Tuning a helical minibinder against a TfoX domain

The starting design was a 72-residue minibinder that laid its second helix along a largely helical face of the target, with its first helix touching a neighboring loop. The target was a TfoX C-terminal domain-containing protein from Elstera cyanobacteriorum.

Target sequence: MDDLAQALNLGPRTAARLREVGIETFDQLAEVGAVDAWHRLRFRFGPAVTRTALYALAGALGGYPWQHLPDALKADLDAVAQKGRDAS

Starting design: MSREERREQLEFFRRIPEERIARDKARLRELERLIESGVATPSILREAKILRARIRMNEWFAERLEARLRAQ

Here is the predicted structure of the unmutated complex.
Amino acid sequence: MDDLAQALNLGPRTAARLREVGIETFDQLAEVGAVDAWHRLRFRFGPAVTRTALYALAGALGGYPWQHLPDALKADLDAVAQKGRDAS
Amino acid sequence: MSREERREQLEFFRRIPEERIARDKARLRELERLIESGVATPSILREAKILRARIRMNEWFAERLEARLRAQ
């Protein structure tokens, strides 16, 4: 049973991509965190991995449909993700 | 939307992660008691891990919303 593919906001395609970057279970996703998981996906798969994927990961961990995240939280996620890229 | 309306929206939305944290912690305490008593099925262990992750994420959400309210 692929628990990532059955997680909120995540489907079989996203689960398969997460597996390719070493994240096979929801527990592993929670340990890595949404921003770091998104960076792994972005590094591996390029611009096809959009900011919507970041919100989907954070929502999955928090228990929210990504569409329900308020704009303020999306902006905070974006800021953390941008800092990670700039710190490289 | 006015500044006051935006502040009210932030205050309203801040309560959602806080209420979810409270609910998830209560459920986690129940599961932890079962685990300590030796009733640690795979389903119970998995739910506990999911709740811990959800609590951590919602604590981050709540802190970010609190910081924005302080900046208002």

At the center, binder Met57, Asn58 and Phe61 met target Ala58, Leu61, Gly62, Tyr64, Leu69 and Leu73. On the flanks, basic binder residues paired with target Asp3, Asp27 and Asp76. All structures and outcomes here are computed predictions, untested by experiment. Each variant was built on the best design so far, called the template.

R46E+R68S replaced arginines that formed salt bridges with target Asp3 and Asp76, respectively; the second also hydrogen-bonded to the target's Ala72 backbone. If tested, this variant should come out behind the template. Glu46 sat near target Asp3, and Ser68 barely reached its old partners, so charge repulsion and lost bonds probably explained the decline.

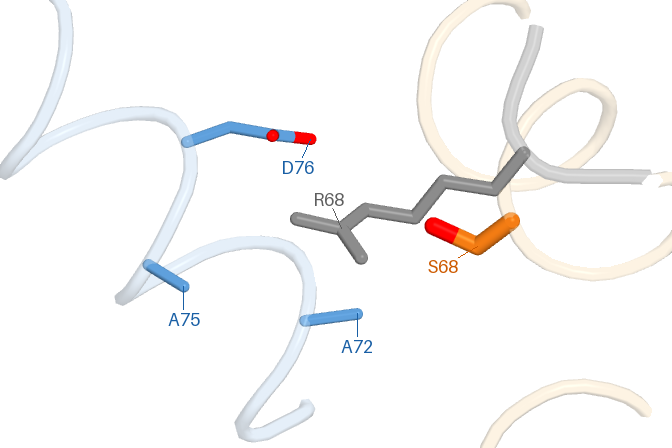
R68S beside target Ala72, Ala75 and Asp76, with the old side chain gray, the new one orange and target residues blue. Throughout, dashed lines are the polar contacts of just the one model drawn; only those that persist from model to model count as bonds in the text.

R54K+N58V changed an arginine resting on target Gly62 and an asparagine hydrogen-bonded to that glycine's backbone and to target Tyr64. Per the model, binding moved sharply downward. No reliable bound arrangement emerged. Valine's side chain cannot form hydrogen bonds, a plausible cause, although the swaps were not separated.

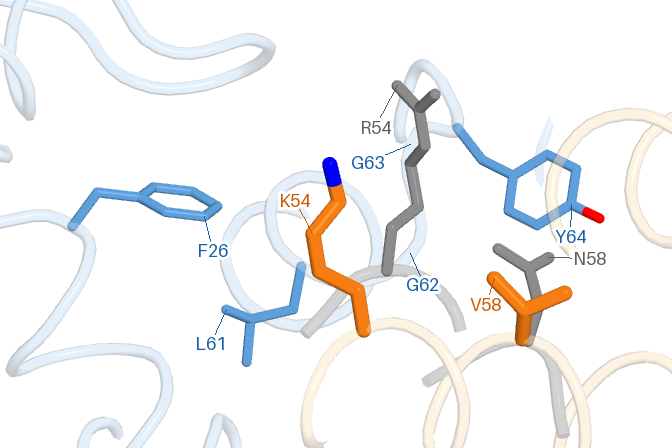
R54K+N58V near target Leu61, Gly62 and Tyr64.

F13Y+N58M altered the same asparagine, along with a phenylalanine lying against target Pro70. The pair presumably made the binder far inferior to the template. The model again could not place it with confidence. Both variants lacking Asn58 fared this way, suggesting that its hydrogen bonds anchored the binder.

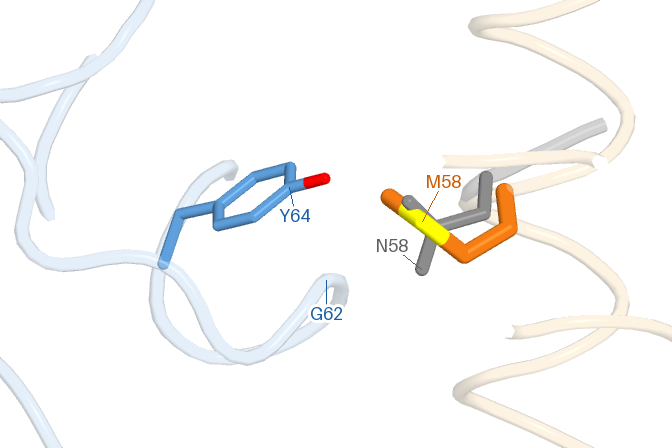
N58M beside target Gly62 and Tyr64.

R20M+R64S replaced one arginine that touched target Tyr64 and bonded to the Gly63 backbone, and another that leaned on target Asp76. In a test, it should finish about level with the template. Both new side chains only grazed the target, while binder Phe13 gained contact with target Tyr64 and Leu73, perhaps offsetting the losses.

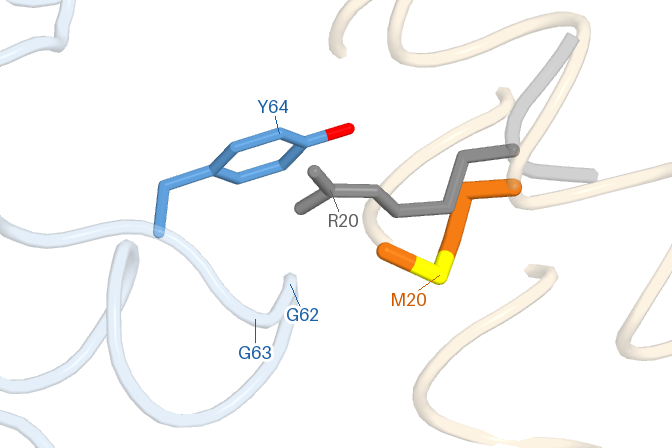
R20M near target Gly62, Gly63 and Tyr64.

R20M+R68H combined the same methionine swap with a change to the arginine holding target Ala72 and Asp76. Modelled binding moved strongly upward, and this variant became the template. Binder His68 rested against both residues and hydrogen-bonded to Asp76, while binder Gln9 gained a bond to the target's Asp71 backbone. Met20 still made little contact, so histidine's compact polar fit seemed the likelier cause, though it was never tried alone.

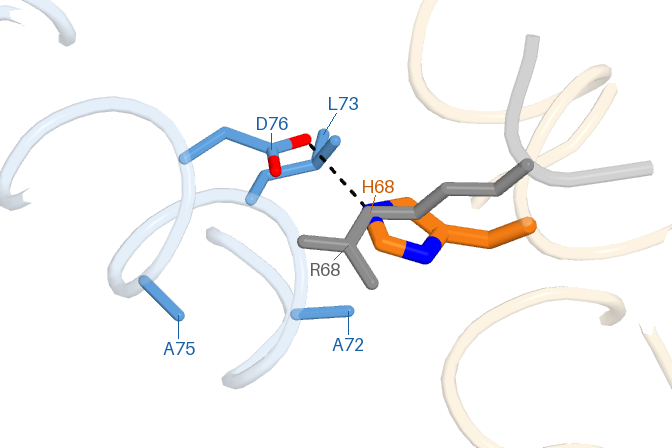
R68H among target Ala72, Leu73 and Asp76.

R15A+M57I changed an arginine without a steady target partner and a methionine covering target Ala58, Leu61 and Gly62. The result was presumably a superior binder, and both swaps were carried forward. Ala15 stayed off the interface, Ile57 kept target Ala58 and Leu61, and binder Trp60 and Phe61 reached target Val80 and Leu77, respectively. The branched isoleucine may have let the helix settle more snugly.

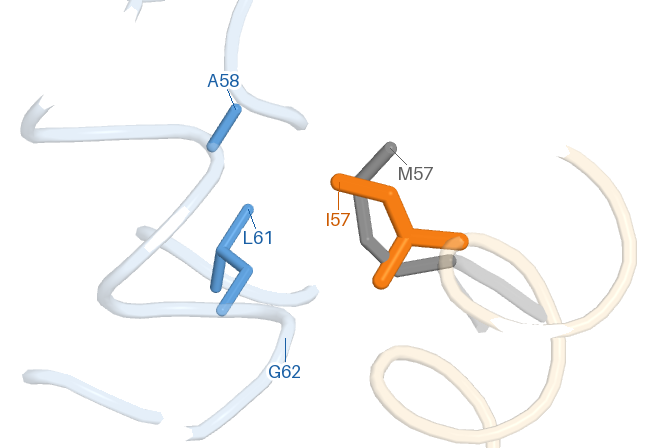
M57I beside target Ala58, Leu61 and Gly62.

Q9V+W60L replaced the glutamine at target Pro70 and Asp71 and the tryptophan spanning target Asp76, Leu77 and Val80. If tested, it should fall far behind the template. No dependable complex was predicted. Leucine probably could not cover the tryptophan's patch, and valine could not supply glutamine's hydrogen bond.

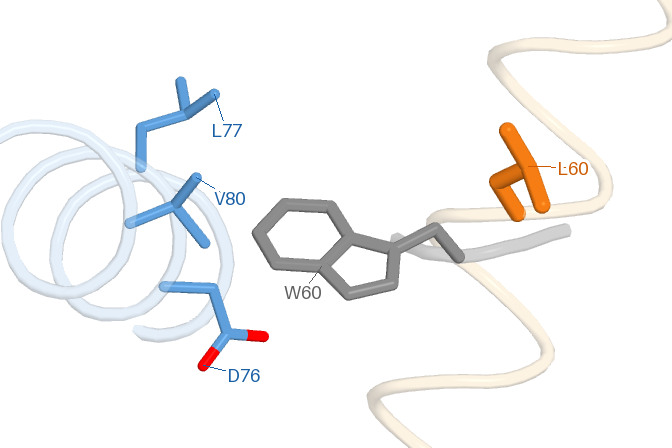
W60L near target Asp76, Leu77 and Val80.

I16L+L65F changed an isoleucine against target Tyr64 and a leucine just brushing target Leu73. Computed binding moved downward. The new residues had the same partners, but binder Met20 lost target Gly63 and binder Phe61 lost target Leu77. Other contacts formed, so the cause remained unclear.

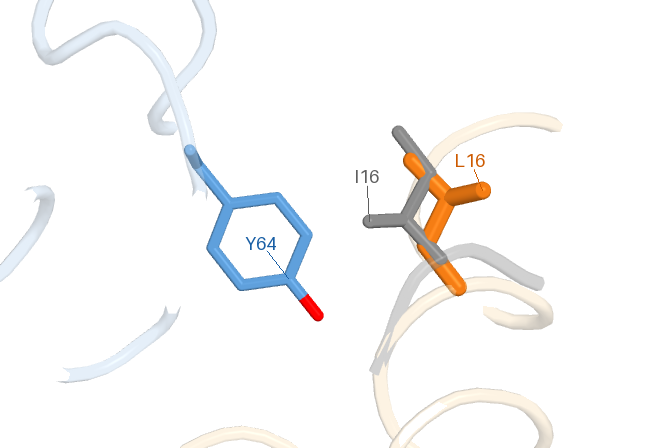
I16L beside target Tyr64.

Q9L+F13Y altered the glutamine at target Pro70 and Asp71 and the ring now touching target Tyr64, His68, Pro70 and Leu73. This presumably left the binder much inferior to the template. Leu9 found no steady partner, and Tyr13 kept only target His68 and Pro70. The lost hydrogen bond and a hydroxyl added at a largely nonpolar site may both have hurt.

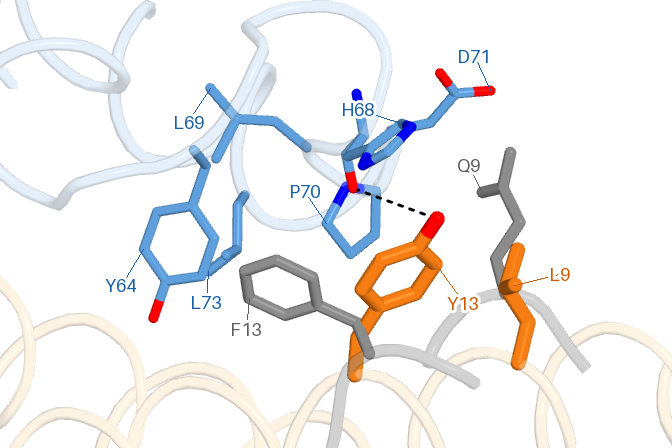
Q9L+F13Y near target Tyr64, His68, Pro70, Asp71 and Leu73.

I16M+P17L replaced the isoleucine on target Tyr64 and a proline with no lasting target contact. In a test, it should come out ahead, and it became the new template. Binder Met16, Leu17 and Met20 all now pressed against target Tyr64, and binder Phe13 reached target Leu69, although Gln9 lost its hydrogen bond. Fuller burial of the tyrosine probably helped, and removing proline may have steadied the helix.

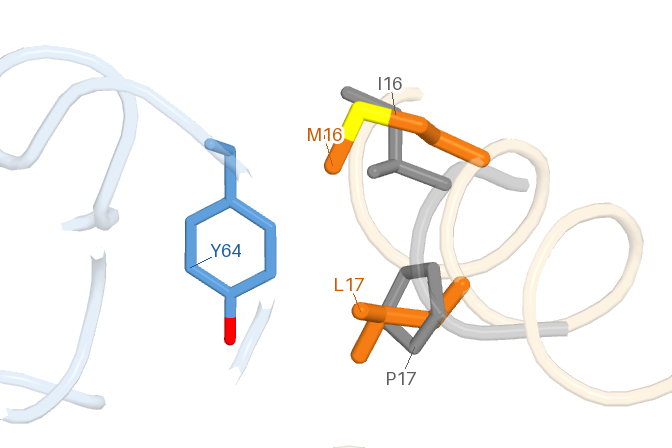
I16M+P17L beside target Tyr64.

E63S+R64A changed a glutamate without a steady target partner and an arginine now salt-bridged to target Asp76. Per the model, binding moved neither up nor down appreciably, and the template stayed. Ser63 remained off the interface, Ala64 hardly reached the target, and binder Arg46 lost its salt bridges too. Such flanking charge pairs perhaps added little, since water competes for them.

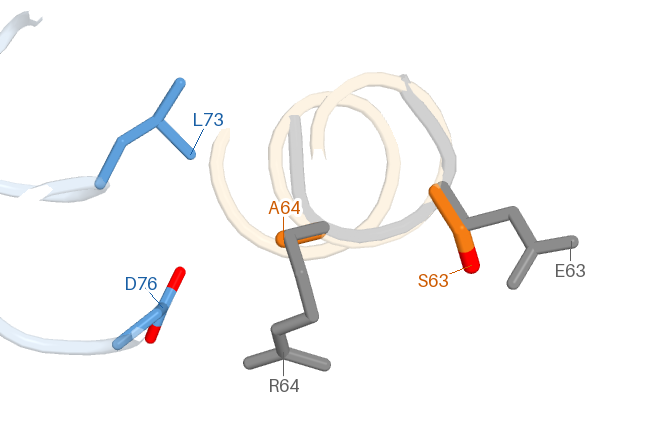
E63S+R64A near target Leu73 and Asp76.

Q9E+K49R altered the glutamine on target Pro70 and a lysine paired with target Asp27 and Glu31. The variant was presumably on par with the template. Glu9 still touched the proline and Arg49 kept both salt bridges, so the interface apparently changed little.

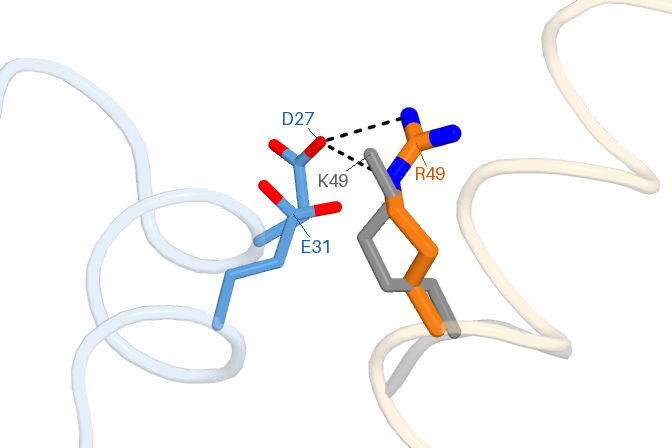
K49R beside target Asp27 and Glu31.

R29A+K49R joined that lysine swap to the removal of an arginine with no steady target contact. If tested, it should come out roughly level with the template. Ala29 gained no partner, while Arg49 paired with target Asp27 and merely touched Glu31, suggesting that the second bridge was dispensable.

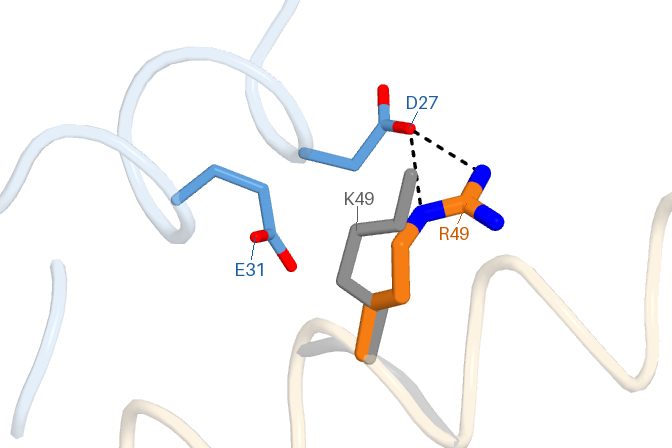
K49R with target Asp27 and Glu31.

L10F+K49R changed the same lysine and a leucine lying on target Pro70. Predicted binding stayed about where it was. Phe10 added contact with target Ala72, Arg49 bridged only to target Asp27, and binder Arg46 lost its bridge to that aspartate. Small gains and losses may have cancelled.

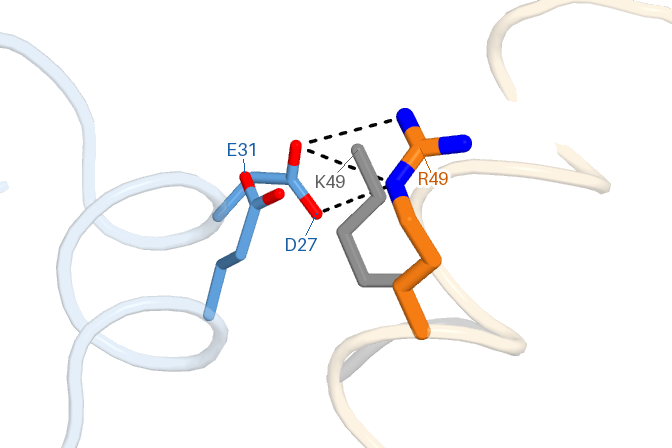
K49R near target Asp27 and Glu31.

R46K+R64K replaced one arginine paired with target Asp3 and Asp27 and another paired with target Asp76. The binder presumably remained comparable to the template. Of those bridges, only the one to Asp3 survived, though the lysines still touched the other two acids. Keeping positive charge nearby seemed sufficient.

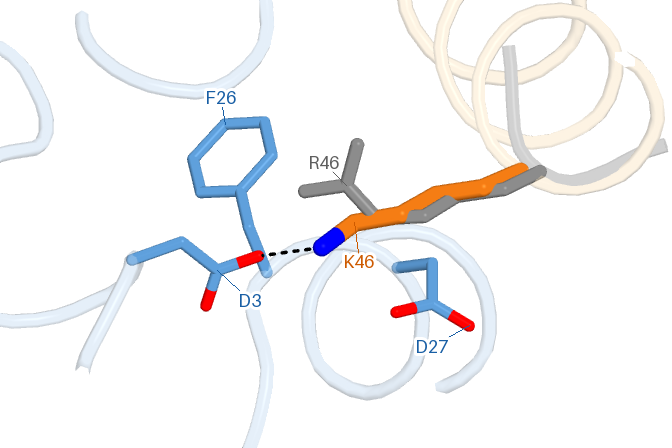
R46K beside target Asp3, Phe26 and Asp27.

F13E+R54K changed the ring nestled among target Tyr64, His68, Leu69, Pro70 and Leu73, and the arginine on target Leu61 and Gly62. In a test, it should trail the template. Glu13 kept only target Pro70, Lys54 kept only target Gly62, and neighboring first-helix contacts fell away. A charged side chain was probably a poor substitute for the nonpolar ring.

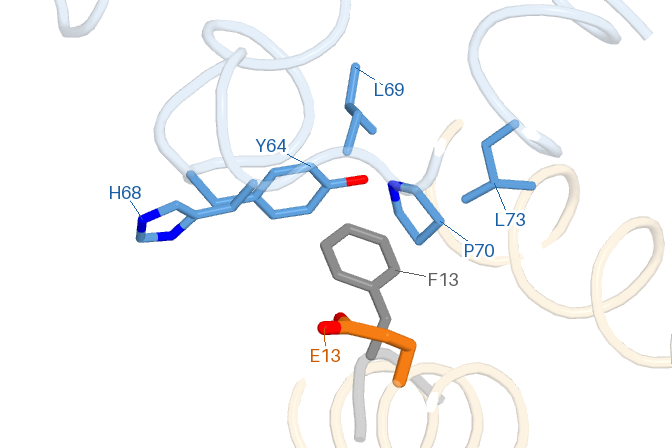
F13E among target Tyr64, His68, Leu69, Pro70 and Leu73.

Q9E+F13K altered that same ring and the glutamine on target Pro70. Per the model, binding declined. Lys13 touched target His68 and Pro70 and bonded to the histidine's backbone, but Glu9 had no steady partner and binder Met16 left target Tyr64. Since Q9E had been tolerated earlier, losing the ring was the likelier cause.

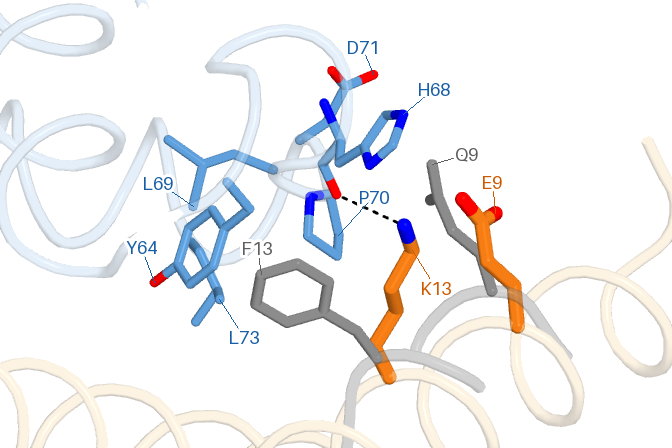
Q9E+F13K near target Tyr64, His68, Pro70 and Asp71.

L17W+L65I replaced leucines resting on target Tyr64 and Leu73, respectively. The swaps presumably made the binder inferior to the template. Ile65 kept its partner, and Trp17 spread over target Tyr64, Leu69, Pro70 and Leu73. However, binder Gln9 and Leu10 lost target Pro70, and binder Phe13 lost target Tyr64, so the bulky ring may have displaced its neighbors.

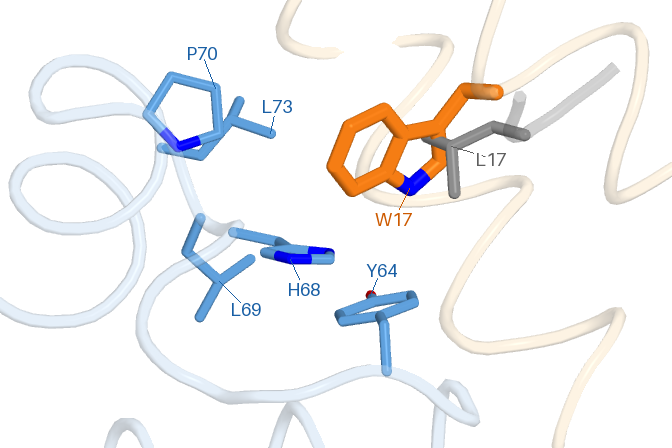
L17W among target Tyr64, Leu69, Pro70 and Leu73.

The best design overall carried R15A+I16M+P17L+R20M+M57I+R68H. It had a confidently modelled interface and was predicted to bind far better than the start.

Final design: MSREERREQLEFFRAMLEEMIARDKARLRELERLIESGVATPSILREAKILRARIRINEWFAERLEAHLRAQ

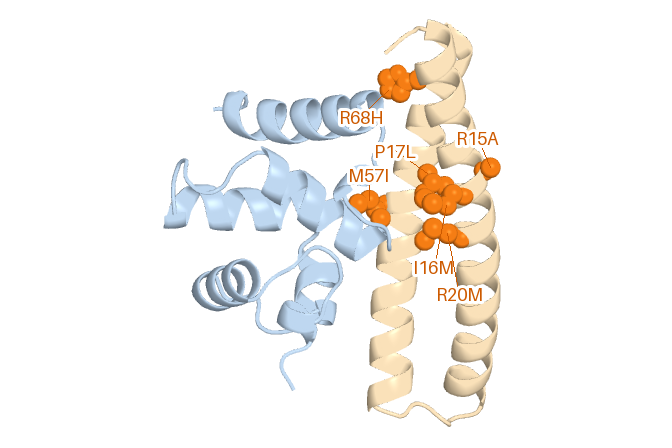
The final complex, with the target pale blue, the binder pale orange and side chains that differ from the start as orange spheres.

For this target, the predictions favored a nonpolar center with a polar anchor. On the binder's first helix, that meant phenylalanine at position 13 and medium-sized hydrophobic residues, Met16, Leu17 and Met20, around target Tyr64. On the second, it meant Asn58 hydrogen-bonding to target Gly62 and Tyr64, Ile57, Trp60 and Phe61 covering nonpolar surface, and binder His68 bonding to target Asp76. Binder positions 46 and 49 accepted either lysine or arginine, and position 64 tolerated small residues.

Because the swaps came in pairs, these single-position preferences remained inferences. With that caution, the predictions favored avoiding an acid facing target Asp3 and, in the binder, nonpolar replacements for Asn58, a charge or hydroxyl at position 13, a smaller residue in place of Trp60, and a bulky ring at position 17.